# Editing a nanobody against a streptococcal DUF6429 protein

The target, a DUF6429 family protein from a Streptococcus species: MVKRSAEQAQLDLTLALMYLNRFRERLPKSWGDVKAPYQSWKDYDFDVINQLDEDALIYQSSHRAKYITLTEDGIARAKAILSELEIEDFDF

The starting binder, a 126-residue nanobody: QVQLQESGGGLVQAGGSLRLSCAASGGTGRRIAVAWFRQAPGKAREFAAGIRLSTGTTDYEDSVKGRFTISRDNAKNTMYLQMNSLKPEDTAVYYCAALGTVPGSRRGYAVDQMYWGKGTQVTVSS

On one side of the site, a hydrophobic patch of target P28, W31 and V34 meets binder I32, A33, F47, R52 and D59. On the other, target P37, A56, Y59, S61 and T69 meet the binder's CDR3 loop. The framework adds a salt bridge from R45 to target E25.

Numbering is sequential along each chain, not by an antibody scheme, and residues belong to the binder unless marked as the target's. All structures and effects of edits are inferred from computation, not measured. Each round is compared with the baseline, the best design so far.

## Round 1: A33F and V34I

Should we expect A33F and V34I to boost binding?

Prediction: No, expect about the same, so the baseline stays.

In CDR1, A33 rests against target W31, while the larger phenylalanine also reaches target L27 and V34. Binder I34 makes no lasting contact. Other contacts appear, but R45 and R52 lose hydrogen bonds, so gains and losses may cancel.

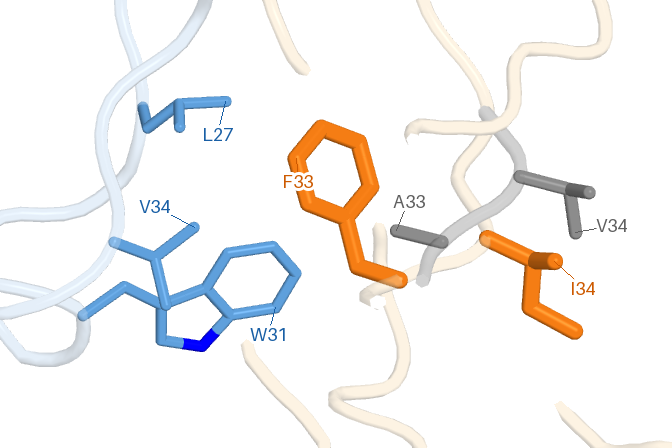
A33F and V34I beside target L27, W31 and V34, with old side chains gray, new ones orange and target residues blue. These views use one predicted model apiece and draw its polar contacts as dashes; the discussion ignores those that don't recur across predictions.

## Round 2: T57R and R106K

Which word fits binding with T57R and R106K: stronger or weaker?

Prediction: Stronger. Both edits enter the baseline.

In CDR2, T57 has no steady partner, and arginine only brushes target S30. Position 106 in CDR3 stays positive, with no stable contact before or after. The contacts at these positions do not explain the gain.

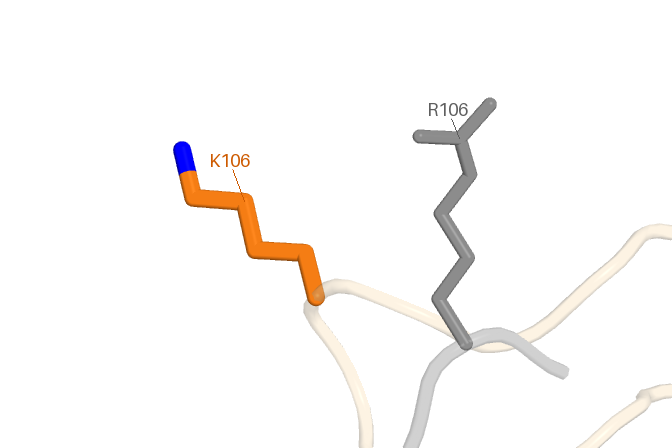
R106K, with the old binder overlaid on the new pose and no target residue near enough to draw.

## Round 3: V102M and A110W

Do V102M and A110W strengthen binding?

Prediction: No, binding gets weaker, and neither edit is kept.

V102 in CDR3 sits against target Y59, a contact methionine loses. Position 110 engages nothing either way, while F37 and M114 come away from target E25. Compact valine may suit the aromatic ring better than a long, flexible chain, though the bulky tryptophan could also contribute.

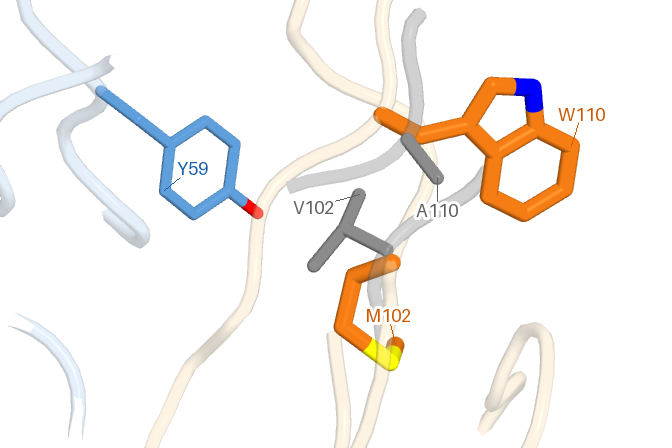
V102M and A110W with target Y59.

## Round 4: T101R and D112S

Do T101R and D112S push affinity up or down?

Prediction: Down. The baseline holds.

Position 101 has no steady contact in either form, and 112 still grazes target P37 and T69. Despite new contacts elsewhere in CDR3, Y115 leaves target S61, and W116 loses target Q39 and Y67. Making the loop more positive may shift how its base sits.

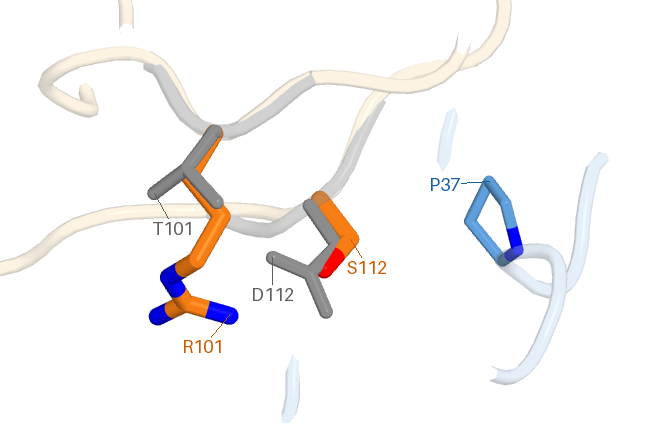
D112S and T101R with target P37.

## Round 5: G50S and R52Y

Is binding lower or higher after G50S and R52Y?

Prediction: Much lower, so both are dropped.

In the baseline's CDR2, G50 lies just beside target W31, while R52 leans on that ring and forms a salt bridge with target D33. The variant cannot be placed reliably. Serine may crowd the tryptophan, and tyrosine lacks the charge for the salt bridge.

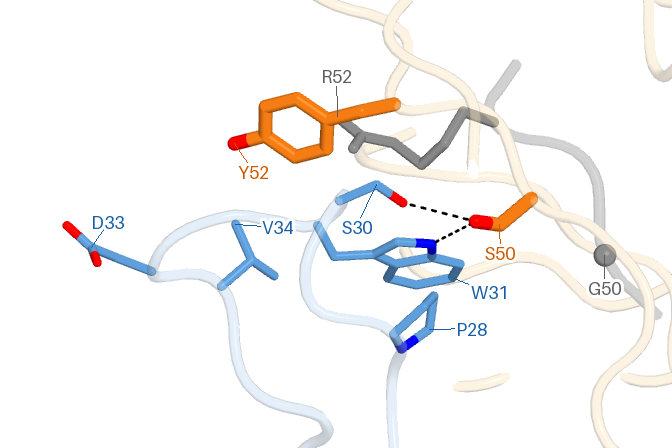
R52Y and G50S with target P28, S30, W31, D33 and V34.

## Round 6: L99Y and Y109E

Should we expect a boost from L99Y and Y109E?

Prediction: No, expect a decline. The baseline is unchanged.

Tyrosine at 99 turns leucine's glancing contacts with target V34 and P37 into closer packing. Further along CDR3, however, Y109 lies against target D73, and glutamate puts a negative charge near that aspartate. Repulsion may outweigh the added packing, and M114 also loses target E25.

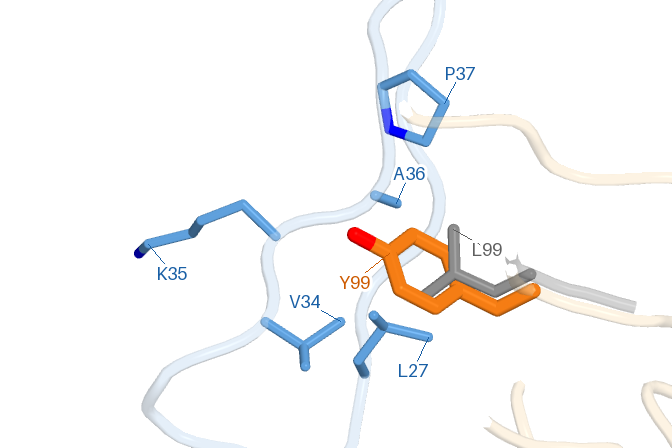
L99Y with target L27, V34, K35, A36 and P37.

## Round 7: A33S and V111I

Is binding with A33S and V111I stronger or weaker?

Prediction: Far weaker. Neither edit carries forward.

A33 offers target W31 a nonpolar methyl group, while V111 skims target Y59, T69 and T71. No dependable pose emerges after the edits. A polar hydroxyl may suit the tryptophan poorly, or the larger isoleucine may disturb CDR3.

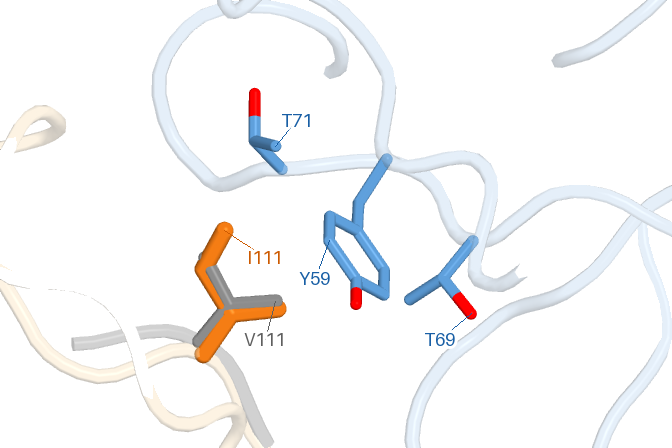
V111I with target Y59, T69 and T71.

## Round 8: G50A and D112V

Do G50A and D112V tighten binding?

Prediction: No, it weakens sharply, and the baseline stands.

G50 lightly touches target W31, as D112 does target P37 and T69. The variant has no convincing placement. Even a methyl group may be too much at 50, although replacing a charged loop residue with hydrophobic valine could matter too.

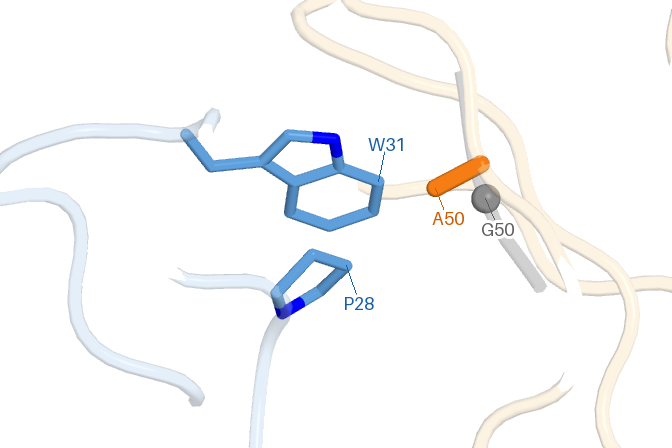
G50A with target P28 and W31.

## Round 9: R52Y and D59E

Which way do R52Y and D59E move affinity?

Prediction: Far down. Both are set aside.

D59 nestles against target P28 and hydrogen-bonds to target S30 and W31. Glutamate keeps the charge but adds a carbon, which may misalign those bonds, while tyrosine removes the charge that pairs R52 with target D33. The resulting pose is too uncertain to check either idea.

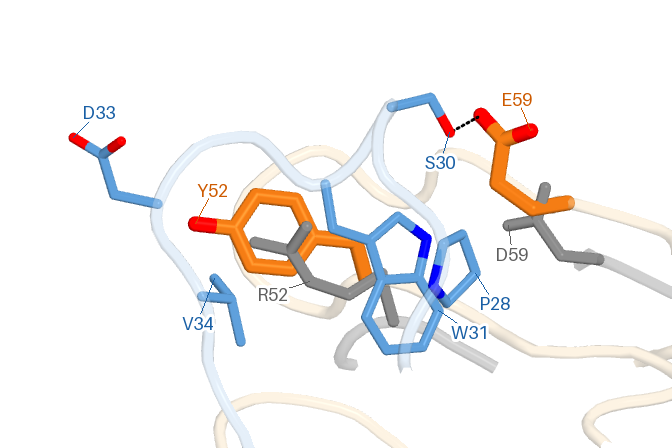
D59E and R52Y with target P28, S30, W31, D33 and V34.

## Round 10: G50E and I51G

Do G50E and I51G leave binding lower or higher?

Prediction: Much lower. The baseline remains.

Both original residues graze target W31, and the variant finds no reliable pose. Like serine and alanine, glutamate may overfill position 50. Removing the side chain at 51 could also loosen the strand leading into the CDR2 loop.

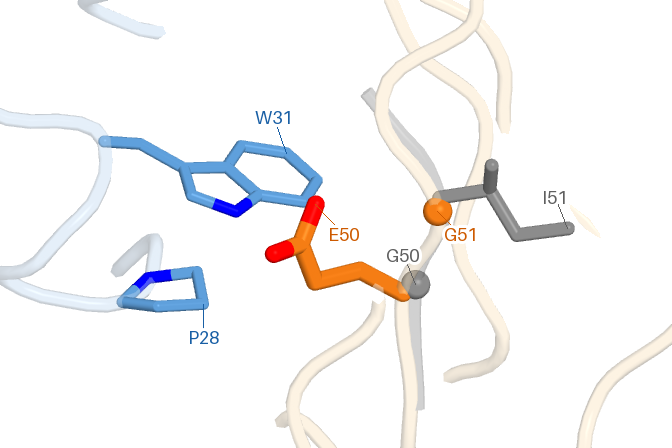
G50E and I51G overlaid on the earlier pose, with target P28 and W31.

## Round 11: I32A and L99K

Are I32A and L99K likely to boost binding?

Prediction: No, expect a steep decline. Neither is retained.

I32 presses on target V34, and L99 borders target L27, V34, K35 and P37. The variant's placement is uncertain. Alanine may be too short to reach the valine, while lysine brings charge to a mostly nonpolar patch that already has a lysine of its own.

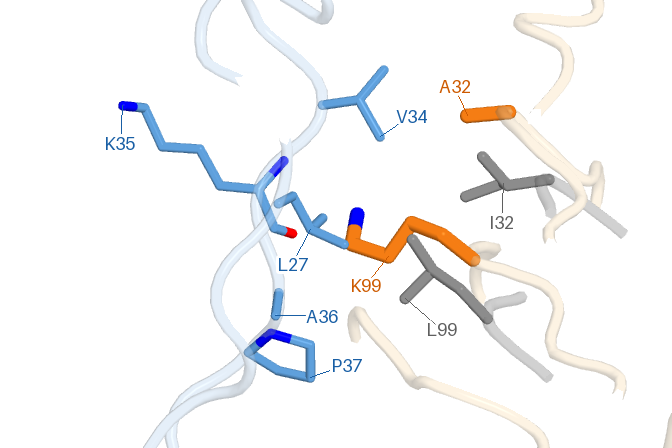
L99K and I32A with target L27, V34, K35, A36 and P37.

## Round 12: D59G and M114E

Stronger or weaker: how does binding fare with D59G and M114E?

Prediction: Far weaker, so the baseline stays.

Glycine removes the carboxylate that bonds to target S30 and W31. M114 lies against target E25 and P37, with a backbone hydrogen bond to target Q39, so glutamate there may be repelled by target E25. Either change could explain why no trustworthy pose appears.

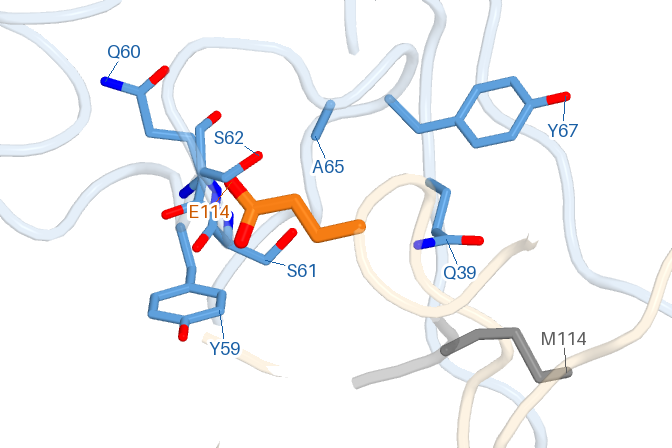
M114E overlaid on the earlier pose, with target residues including Q39, Y59, S61 and Y67.

## Round 13: I32L and R107G

Do I32L and R107G strengthen the binder's hold?

Prediction: No, it gets weaker, and both are discarded.

Leucine loses isoleucine's contact with target V34, although L99 now meets that residue. Glycine gives up R107's salt bridge to target D53 and its packing against target A56. Side-chain shape at 32 and charge at 107 may both count.

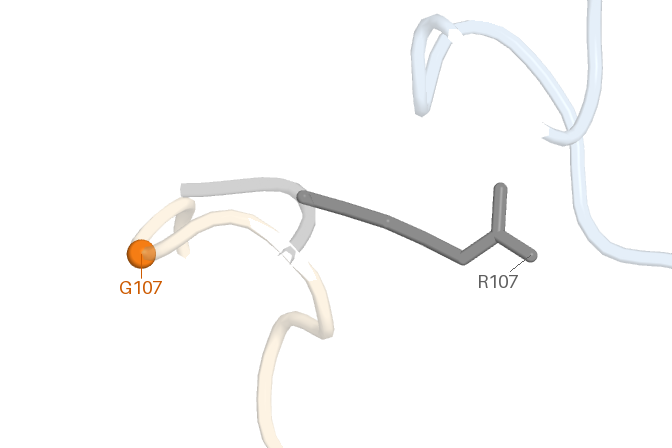
R107G, with the old binder overlaid on the new pose and no target residue within drawing range.

## Round 14: R52Q and R107N

Does affinity go up or down with R52Q and R107N?

Prediction: Down. The baseline keeps its arginines.

Glutamine still sits against target W31 but loses the salt bridge to target D33. Asparagine gives up target D53 and A56 and merely brushes target E72. New packing by L99 and V111 apparently cannot make up for the missing charge pairs.

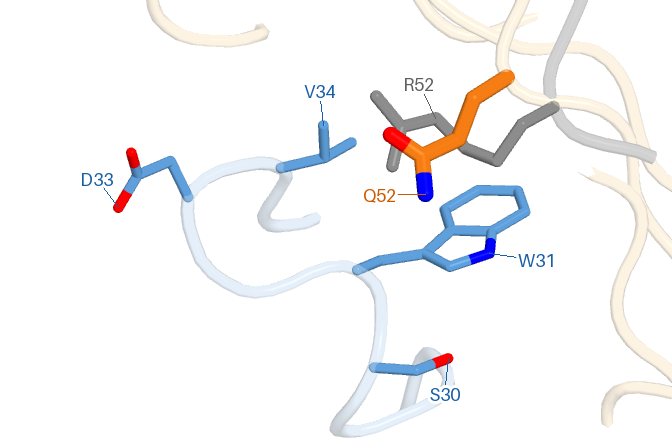
R52Q with target S30, W31, D33 and V34.

## Round 15: T28N and Y109A

Is binding lower or higher after T28N and Y109A?

Prediction: Higher. Both edits join the baseline.

Position 28 in CDR1 has no steady target contact either way. Alanine at 109 loses tyrosine's packing against target D73 and gains nothing in its place. That contact seems dispensable, but the improvement has no clear explanation at the interface.

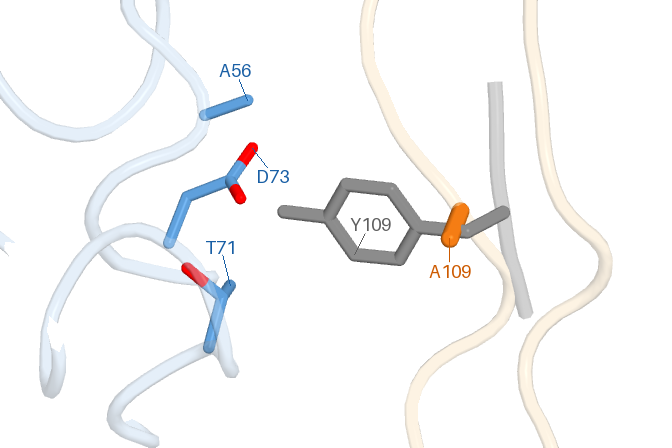
Y109A with target A56, T71 and D73.

## Round 16: A33P and G108D

Should we expect A33P and G108D to improve binding?

Prediction: No, expect a large drop. Neither is adopted.

A33 meets target W31 and G108 skims target A56, but the variant cannot be positioned with confidence. Proline restricts the backbone and replacing glycine removes flexibility, so either edit may distort its loop.

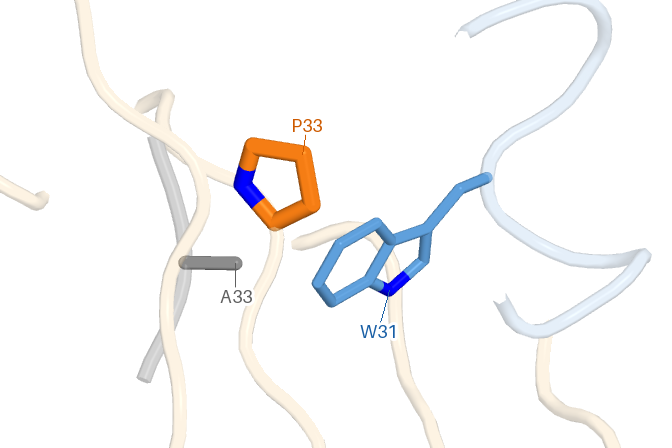
A33P with target W31.

## Round 17: I32L and L99N

Do I32L and L99N make binding stronger or weaker?

Prediction: Far weaker. The baseline holds.

I32 rests on target V34, and L99 fringes the same patch. No reliable pose remains. The drop exceeds that with I32L in round 13, hinting that polar asparagine suits this patch poorly, though the baselines and partner edits differ.

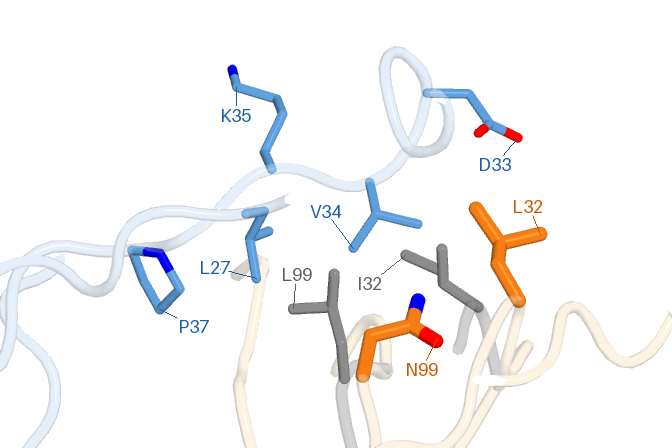
L99N and I32L with target L27, D33, V34, K35 and P37.

## Round 18: R107W and D112E

Do R107W and D112E strengthen binding?

Prediction: No, it gets much weaker, and both are left behind.

In this baseline, R107 hydrogen-bonds to the backbone of target E54, whereas tryptophan settles against target A56. Glutamate at 112 still grazes target P37 and T69, and now target K35. Despite added contacts from R52 and Q113, losing arginine beside an acidic stretch may be costly, and the longer acid could contribute.

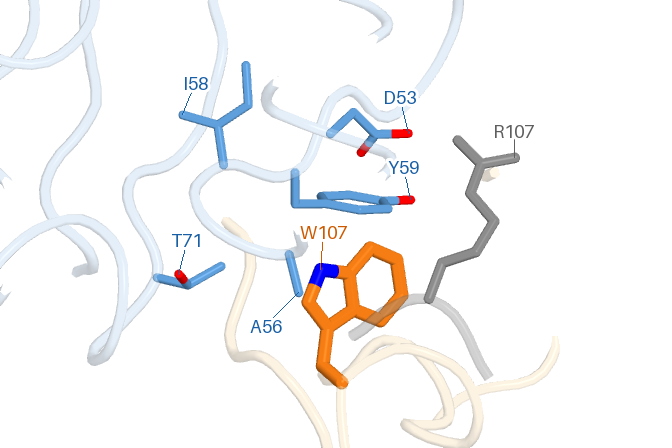
R107W with target D53, A56, I58, Y59 and T71, the old binder overlaid on the new pose.

## The overall best design

The best design comes from round 15 and carries T28N, T57R, R106K and Y109A. Its predicted binding is far better than the starting design's, with moderate confidence in the modelled interface.

Its sequence: QVQLQESGGGLVQAGGSLRLSCAASGGNGRRIAVAWFRQAPGKAREFAAGIRLSTGRTDYEDSVKGRFTISRDNAKNTMYLQMNSLKPEDTAVYYCAALGTVPGSKRGAAVDQMYWGKGTQVTVSS

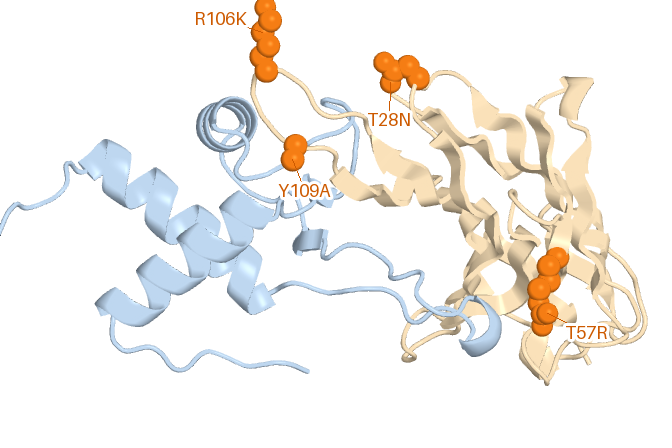
The whole final complex, with the target pale blue, the binder pale orange and side chains that differ from the start as orange spheres.

## What this target wants

Since the edits come in pairs, preferences at single positions are inferences. Around target W31 and V34, the predictions favor isoleucine at 32, a nonpolar residue at 33 (alanine, with phenylalanine tolerated), glycine at 50 and leucine at 99. They also favor a short, hydrogen-bonding aspartate at 59 and arginines at 52 and 107, near acidic target residues.

Across the rest of the site, the favored design keeps V102 and Q113 against target Y59, hydrophobic M114 against target E25 and P37, and aspartate at 112. Framework F37, R45, F47 and W116 also carry the modelled interface, though no round tests them.

The predictions argue against acids facing target D73 or E25, polar residues at 99, and serine or proline at 33. They favor preserving the central contacts and editing at the margins, as at 28, 57, 106 and 109.